The target is the single-strand DNA-binding protein from Herbiconiux.

Target sequence: MSTRTITGNLPADPEQITVGSIQITKFRVIENTGDYWRGEWVAHDTPTTHFVEARFELGQNALGSLNKGDAVIVIGAEHTKSWGDDTNRQYGRVLQAHHIGLDLARAKSGTTITTPN

Starting nanobody (VHH), numbered sequentially along the chain: QVQLVESGGGLVQTGDSLRLSCAASGRSLGNYDMGWFRQAPGKERELVAAITSDGFQTYYADFAKGRFTISRDNAKNMLYLRMSSLKPEDTAVYYCAAWDVFFFGDPYDYTMYWGQGTQVTVSS

Predicted structure:
């Protein structure tokens, strides 16, 4: 388990699931990453997808406040989860959110410029 | 499997405090959200308080806010509920619960483990 801070945009509205009277909000965050090469930003071909869960009051606030396209900052603890039967077990990483904020630096766009100029 | 055993219940008077404990065995609790539920005679089981697997966030039902405190010690595989300012309406069987939720599976997939309960009786 490791603590992470991520930024990006929601590709779809958050969704809620219910577990024995407990409500959990889940959503994805698409983070466009890249590197500087010869002084220019070059975006990676494939954006990083973060899978986020938010519990309790934070979950309810996210469900009521976030929409497709919103730019966010998420701070949380990252976990590895698995599912499926023993012969077809799959694995994924989930960020359990501690804090979620609107990212004013990215509020205008979810589009990554792949080549400057 | 996870096995949960509650302790610390009993008969107390209005205004008293109690601390409930829940000991877990079988597996480490670090991946489980946990909580306390209660059930009074003739009523449905209701959530009292919950805490995330890493302890970072808590939830309290309205009747518990300001009087009850949930906490956990993952190193000892323990969950606690400190109850203060107890009232006759807090009389119930209190259950420890643990659950894990699967983000990528069926959205209804989860495993819910329950203790056998501990009786709390608050006399007027």
């Amino acid at each position: 388990m490791s603590t992470r801070t991520i930024t990006g945009n929601l590709p779809a509205d958050p969704e809620q699931i219910t577990v024995g009277s407990i409500q959990i909000t889940k959503f994805r965050v698409i983070e466009n990453t890249g590197d500087y090469w010869r002084g220019e930003w070059v975006a990676h071909d494939t954006p990083t997808t973060h899978f986020v869960e938010a519990r309790f009051e934070l979950g309810q606030n996210a469900l009521g406040s976030l929409n497709k396209g919103d730019a966010v900052i998420v701070i949380g603890a990252e976990h590895t989860k698995s599912w499926g039967d023993d012969t077809n077990r799959q694995y994924g990483r989930v960020l359990q959110a501690h804090h979620i904020g609107l990212d004013l630096a990215r509020a205008k766009s979810g589009t990554t410029i792949t080549t400057p100029n | 499997q996870v096995q949960l055993v509650e302790s610390g219940g009993g008969l107390v008077q209005t205004g008293d405090s109690l601390r409930l404990s829940c000991a877990a065995s079988g597996r480490s609790l670090g991946n489980y959200d946990m909580g306390w539920f209660r059930q009074a005679p003739g009523k449905e089981r209701e959530l009292v308080a919950a805490i995330t697997s890493d302890g970072f966030q808590t939830y309290y039902a309205d009747f518990a806010k300001g009087r009850f405190t949930i906490s956990r010690d993952n190193a000892k595989n323990m969950l606690y509920l400190r109850m203060s300012s107890l009232k006759p309406e807090d009389t119930a069987v209190y259950y420890c619960a643990a659950w894990d939720v699967f983000f990528f599976g069926d959205p209804y997939d989860y495993t819910m483990y329950w203790g056998q309960g501990t009786q709390v009786t608050v006399s007027s």

All structures and outcomes here are computed predictions, and none has been measured in a lab.

## Mutant 1

F56Y + D109E ranks higher than the starting design and becomes the baseline. In the binder's CDR2, F56 lies against target H98 and H99. Tyrosine keeps a ring against H98 and hydrogen bonds to H99, a pairing that suits its added hydroxyl. Binder position 109 makes no lasting contact before or after, so the new bond is the likelier source of the gain.

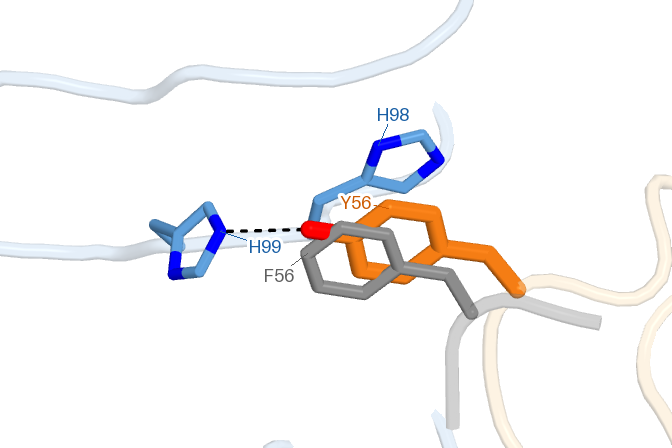
F56Y beside target H98 and H99, with the old side chain gray, the new one orange and the target's residues blue. Throughout, dashed lines are the polar contacts of just the one model drawn; some don't hold up in repeat predictions, and the text doesn't count them.

## Mutant 2

F103H + F104I ranks about level with the baseline and is not kept. In CDR3, position 103 trades target K26 and E53 for W83. Binder F104 spans target F51, W83, G92, R93 and V94, whereas isoleucine reaches only F51. Losing this packing costs surprisingly little, which suggests that neither phenylalanine is essential.

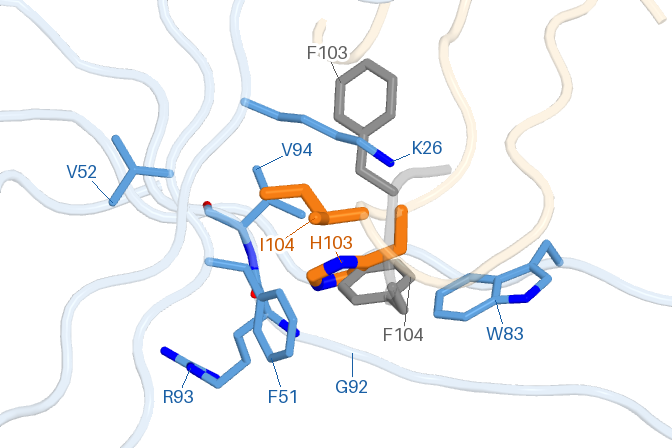
F103H and F104I among target residues including K26, F51, W83 and V94.

## Mutant 3

I51F + D54Y + Y108H ranks far lower. Binder D54 hydrogen bonds to target Q96 and H98, and the bulkier tyrosine gives up both to rest on H79. Binder position 51 loses a faint touch on target F56, and 108 leaves target I17. The bond from binder Y56 to target H99 also disappears, so a disrupted polar network around CDR2 may be to blame.

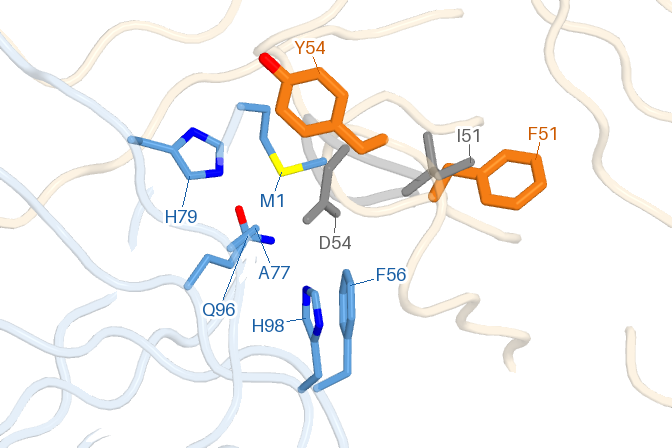
D54Y and I51F near target F56, H79, Q96 and H98.

## Mutant 4

With D33H + Y110R, the design falls far below the baseline. In CDR1, D33 forms a salt bridge with target R55. Histidine hydrogen bonds to target R55 and Q96 but lacks the complementary negative charge. Binder R110 still lies on target V19, yet the pose shifts and binder W99 and V101 both leave that valine. The missing salt bridge is a plausible cause, though neither mutation is tested alone.

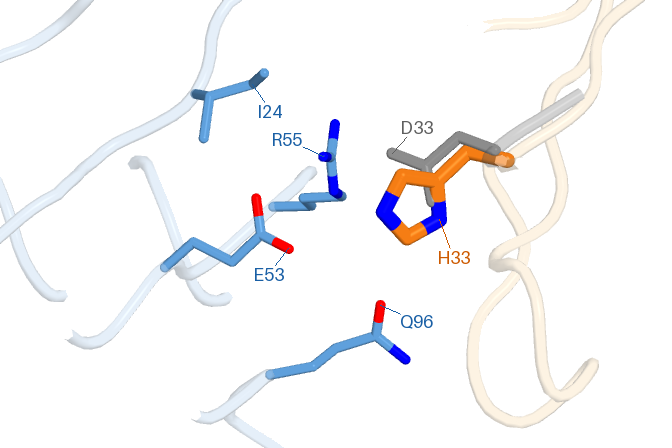
D33H with target I24, E53, R55 and Q96.

## Mutant 5

A50R + F103S also ranks much lower. Binder S103 makes new hydrogen bonds to target K26 and E53, and R50 meets target F56 as alanine does. Elsewhere, binder W99 loses target V19 and binder F104 loses target W83. Placing a long, charged arginine where a methyl group fits may disturb the interface more than the new bonds can repay.

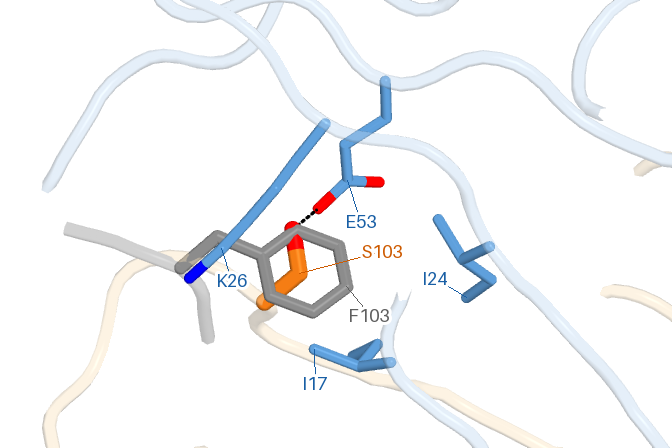
F103S among target I17, I24, K26 and E53.

## Mutant 6

D54R + T58F + F104D drops steeply in rank. Binder R54 lies against target A77, abandoning the bonds to Q96 and H98, and binder Y56 loses its bond to target H99. Aspartate at binder 104 only grazes target W83, and its charge is a poor match for that largely nonpolar patch. Binder position 58 stays marginal, so the damage probably comes from 54, 104 or both.

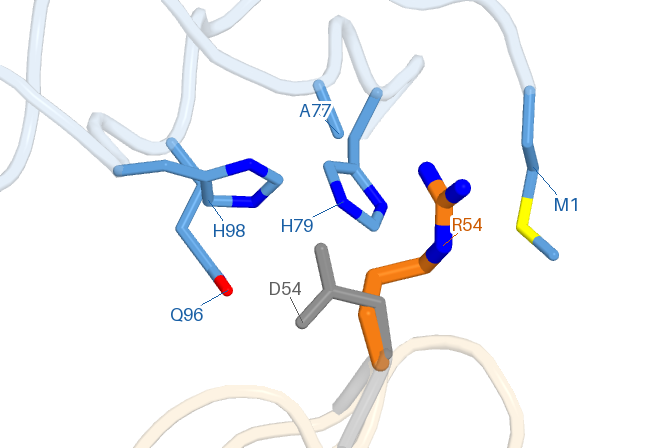
D54R near target A77, H79, Q96 and H98.

## Mutant 7

Y56E + Y108N ranks lower than the baseline. Binder E56 still reaches target H98 but makes no bond to H99, while the small, polar N108 lets go of target I17. The backbone bond between binder V101 and target K81 goes too. Each tyrosine provides something its replacement lacks, so either loss could matter.

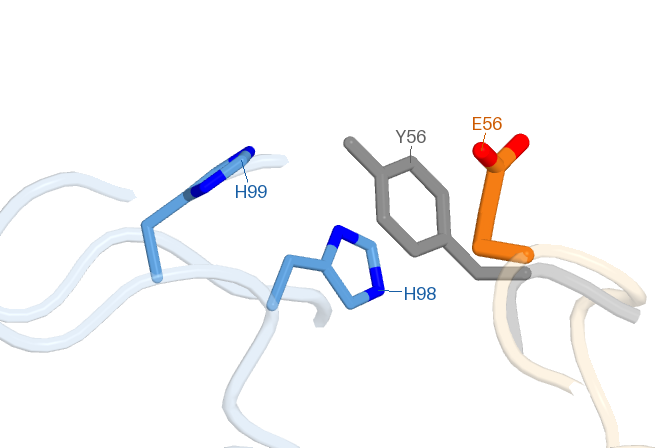
Y56E beside target H98 and H99.

## Mutant 8

For Y56L + F102Y + Y108H, the rank is again lower. The new rings at binder 102 and 108 keep their respective partners, target W83 and I17. Leucine at binder 56, however, has no polar group to offer target H99 and scarcely reaches H98, which makes it the leading suspect.

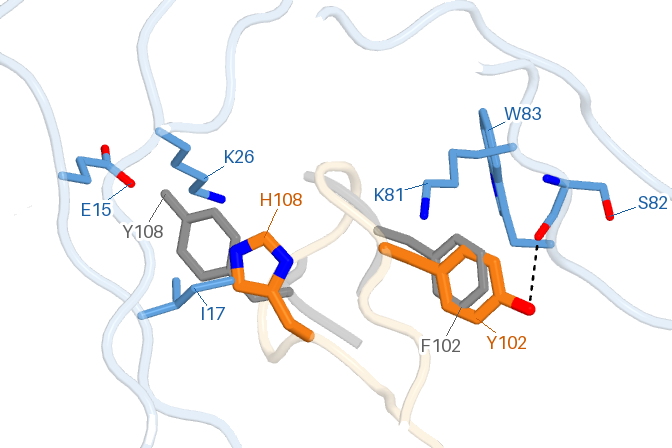
Y108H and F102Y with target residues including I17, K81 and W83.

## Mutant 9

T58I + G105F + E109I leaves the rank essentially unchanged, and the baseline stays. Binder F105 adds packing against target W83, where glycine has none. Binder 58 still only brushes target F56, and binder 109 remains out of contact. An added contact evidently does not guarantee a higher rank.

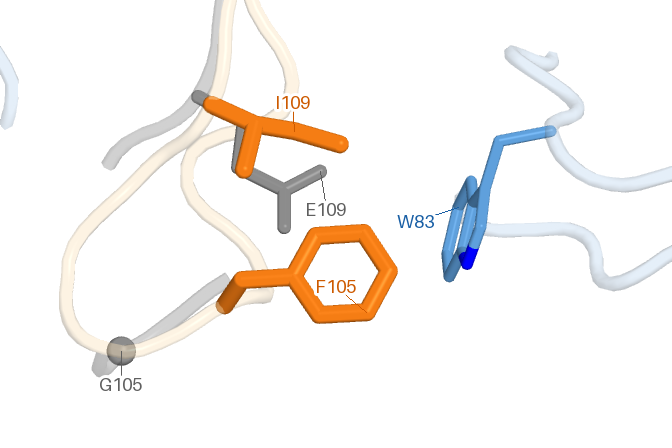
G105F and E109I shown with target W83, the old binder laid onto the new pose.

## Mutant 10

V101R + F104W lands below the baseline. Binder V101 fits against the nonpolar target residues V19 and I24. Arginine instead bonds to target H79 and Q96, bringing its positive charge close to target R55. The pose shifts, and binder W104 keeps target F51 but moves from the W83 patch to K26, F27 and R28. Charge repulsion and extra bulk may both contribute.

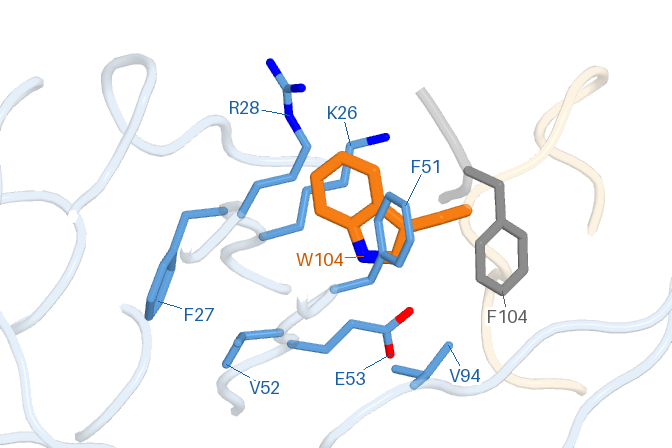
F104W among target residues including K26, F27, R28 and F51.

## Mutant 11

T52F + Y59V + D100S ranks far lower. In the baseline, binder T52 sits against target R55 and F56, binder Y59 also leans on that phenylalanine, and binder D100 forms a salt bridge with target K81. The mutant cannot be placed reliably on the target, so its contacts are unknown. Crowding at 52, a lost ring at 59 and a lost charge at 100 are all possible causes.

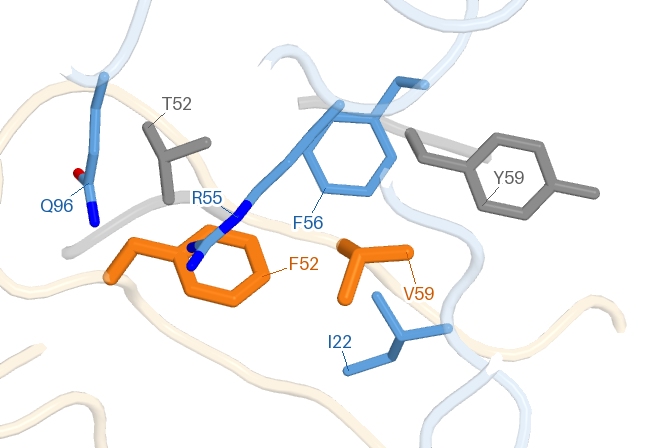
T52F and Y59V with target I22, R55, F56 and Q96.

## Mutant 12

R27N + Y56W + F103D comes out lower. Binder position 27 has no stable contact in either form. Binder W56 lies on target H98 without bonding to H99, hinting that a larger ring cannot substitute for tyrosine's hydroxyl. Binder D103 keeps contact with target K26 but sits near target E53, where like charges may repel.

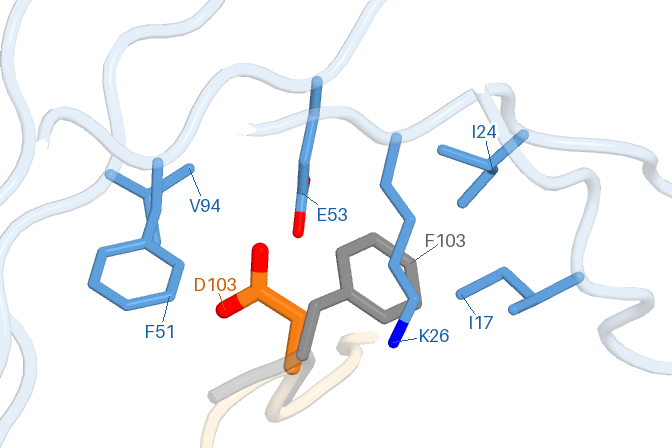
F103D with target residues including K26, F51 and E53.

## Mutant 13

Y59F + F103G ranks higher, and both mutations join the baseline. Binder F59 still rests on target F56, so that contact needs no hydroxyl. Glycine at binder 103 gives up packing on target K26 and E53 and only skims W83. These contacts do not explain the gain, although glycine's flexibility might help CDR3 settle.

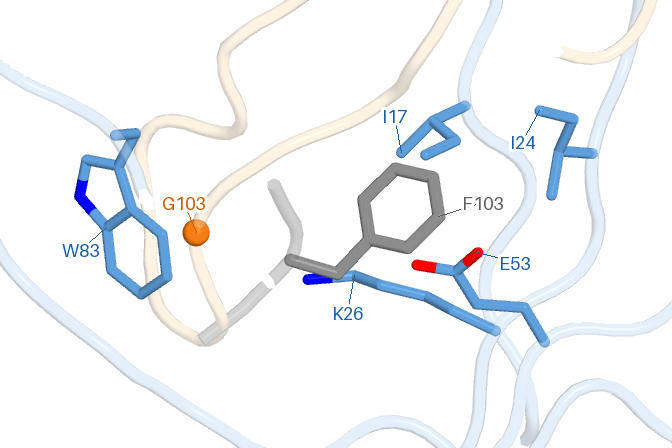
F103G among target I17, I24, K26, E53 and W83.

## Mutant 14

V101I + Y110P ranks below the new baseline. Binder V101 now nestles against target I17 and I24 and makes a backbone bond to K81. Isoleucine, just one carbon larger, manages only glancing contacts. Binder P110 retains target V19, but binder F102 and Y108 lose target W83 and I17, respectively. Either a tight fit at 101 or proline's rigid backbone could be distorting the loop.

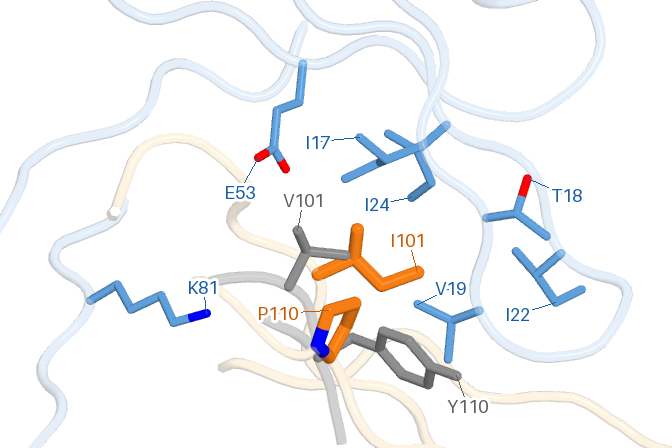
V101I and Y110P near target I17, V19, I24 and K81.

## Mutant 15

Q57F + Y108L makes no real difference to the rank and is set aside. Phenylalanine extends the reach of binder 57 from target F56 to L58 and H98 as well. Binder L108 holds on to target I17, as a nonpolar side chain readily can. Both mutations may be neutral, or their effects may cancel.

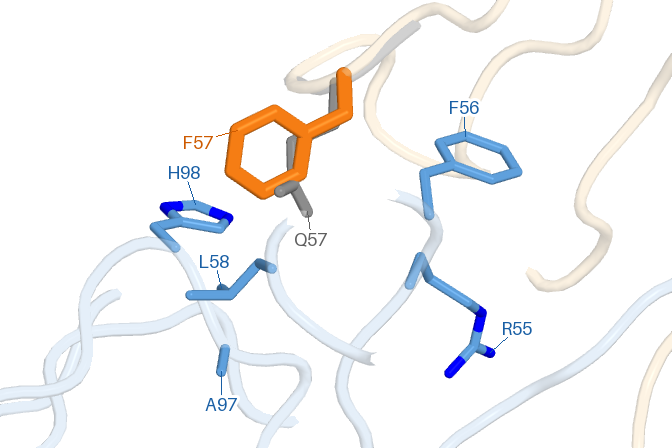
Q57F beside target F56, L58 and H98.

## Mutant 16

With V101E + F104L, the rank falls sharply. Binder E101 loses valine's packing on target I17 and I24 and its backbone bond to K81, and binder F102 comes away from target W83. Binder L104 preserves contact with target F51, W83 and V94. The likelier problem is therefore the charge introduced at a nonpolar site by V101E.

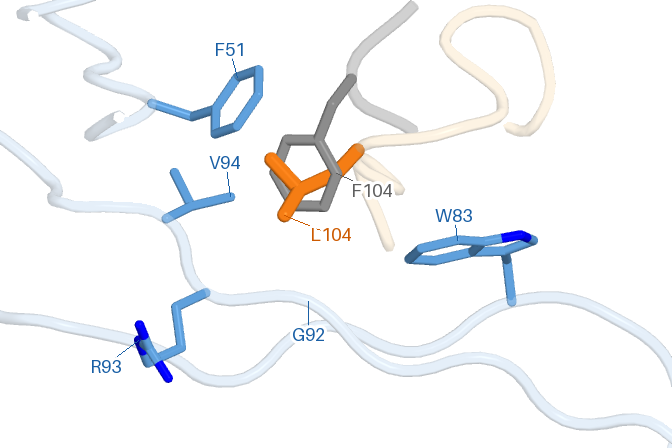
F104L among target F51, W83, G92, R93 and V94.

## Mutant 17

Q57H + F59W + G105A ranks higher and becomes the baseline. Binder 57 moves from target F56 to L58 and H98, and hydrogen bonds to the H98 backbone, which a phenylalanine side chain cannot do. Binder W59 presents a larger ring to target F56, while binder 105 exchanges a faint touch on target K26 for packing on W83.

Elsewhere, binder N31 gains bonds to target H79 and K81, although binder F37 and V101 lose some packing. The gain may reflect this wider rearrangement and cannot be assigned to one mutation.

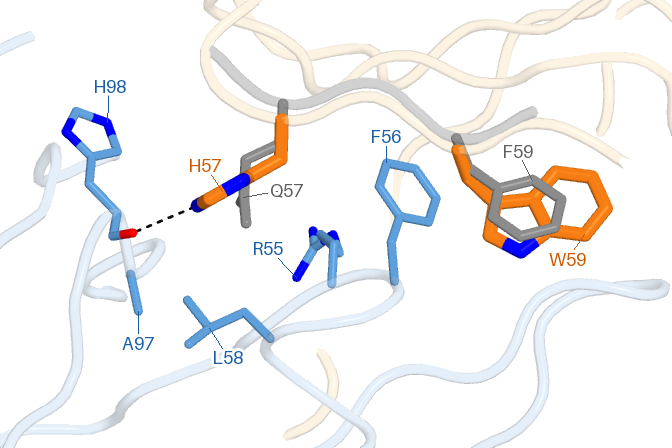
Q57H and F59W with target R55, F56, L58, A97 and H98.

## Mutant 18

Y56I + Y110F ranks far below that baseline. Binder I56 loses target H98 and the bond to H99, which it now hardly reaches. Binder F110 stays on target V19 but lacks the hydroxyl to bond with the target G20 backbone. Binder N31 and S53 lose their hydrogen bonds too, suggesting that these polar contacts support one another.

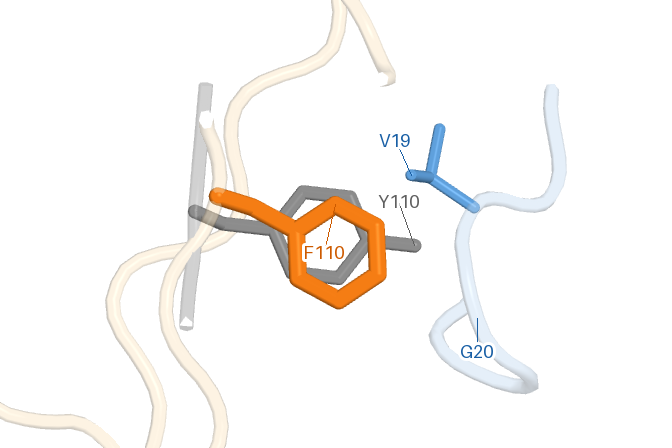
Y110F beside target V19 and G20, the old binder laid onto the new pose.

## The final design

Mutant 17 is the best overall, ranking far higher than the start with a confidently predicted interface. Relative to the starting nanobody, it carries F56Y + Q57H + Y59W + F103G + G105A + D109E.

Final sequence: QVQLVESGGGLVQTGDSLRLSCAASGRSLGNYDMGWFRQAPGKERELVAAITSDGYHTWYADFAKGRFTISRDNAKNMLYLRMSSLKPEDTAVYYCAAWDVFGFADPYEYTMYWGQGTQVTVSS

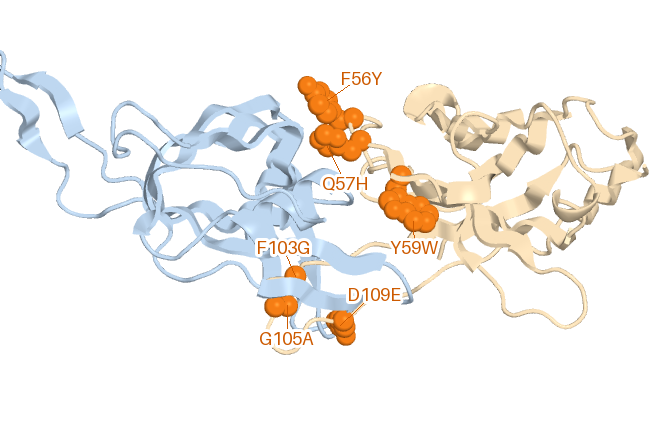
The whole final complex, with the target pale blue, the binder pale orange and the side chains that differ from the start as orange spheres.

In CDR1 and CDR2, the predictions favor well-placed polar groups alongside aromatic packing. Tyrosine at binder 56 has the most consistent support: every mutant that replaces it loses the bond to target H99 and ranks lower, though each carries other mutations. The favored design also pairs binder D33 with target R55, bonds binder D54 and H57 to target H98, and surrounds target F56 with small residues at binder 50 and 52 and an aromatic ring at 59.

In CDR3, the predictions favor a compact valine at 101 and nonpolar surfaces from W99, Y108 and Y110 over target I17, V19 and I22, with binder D100 facing target K81. Binder F102 and A105 cover target W83, a hydrophobic residue at binder 104 meets target F51, and binder 103 needs no side chain at all. They disfavor charged residues at binder 50, 101 and 104, and the loss of the aspartates at 33, 54 and 100, although these warnings all come from combined mutations.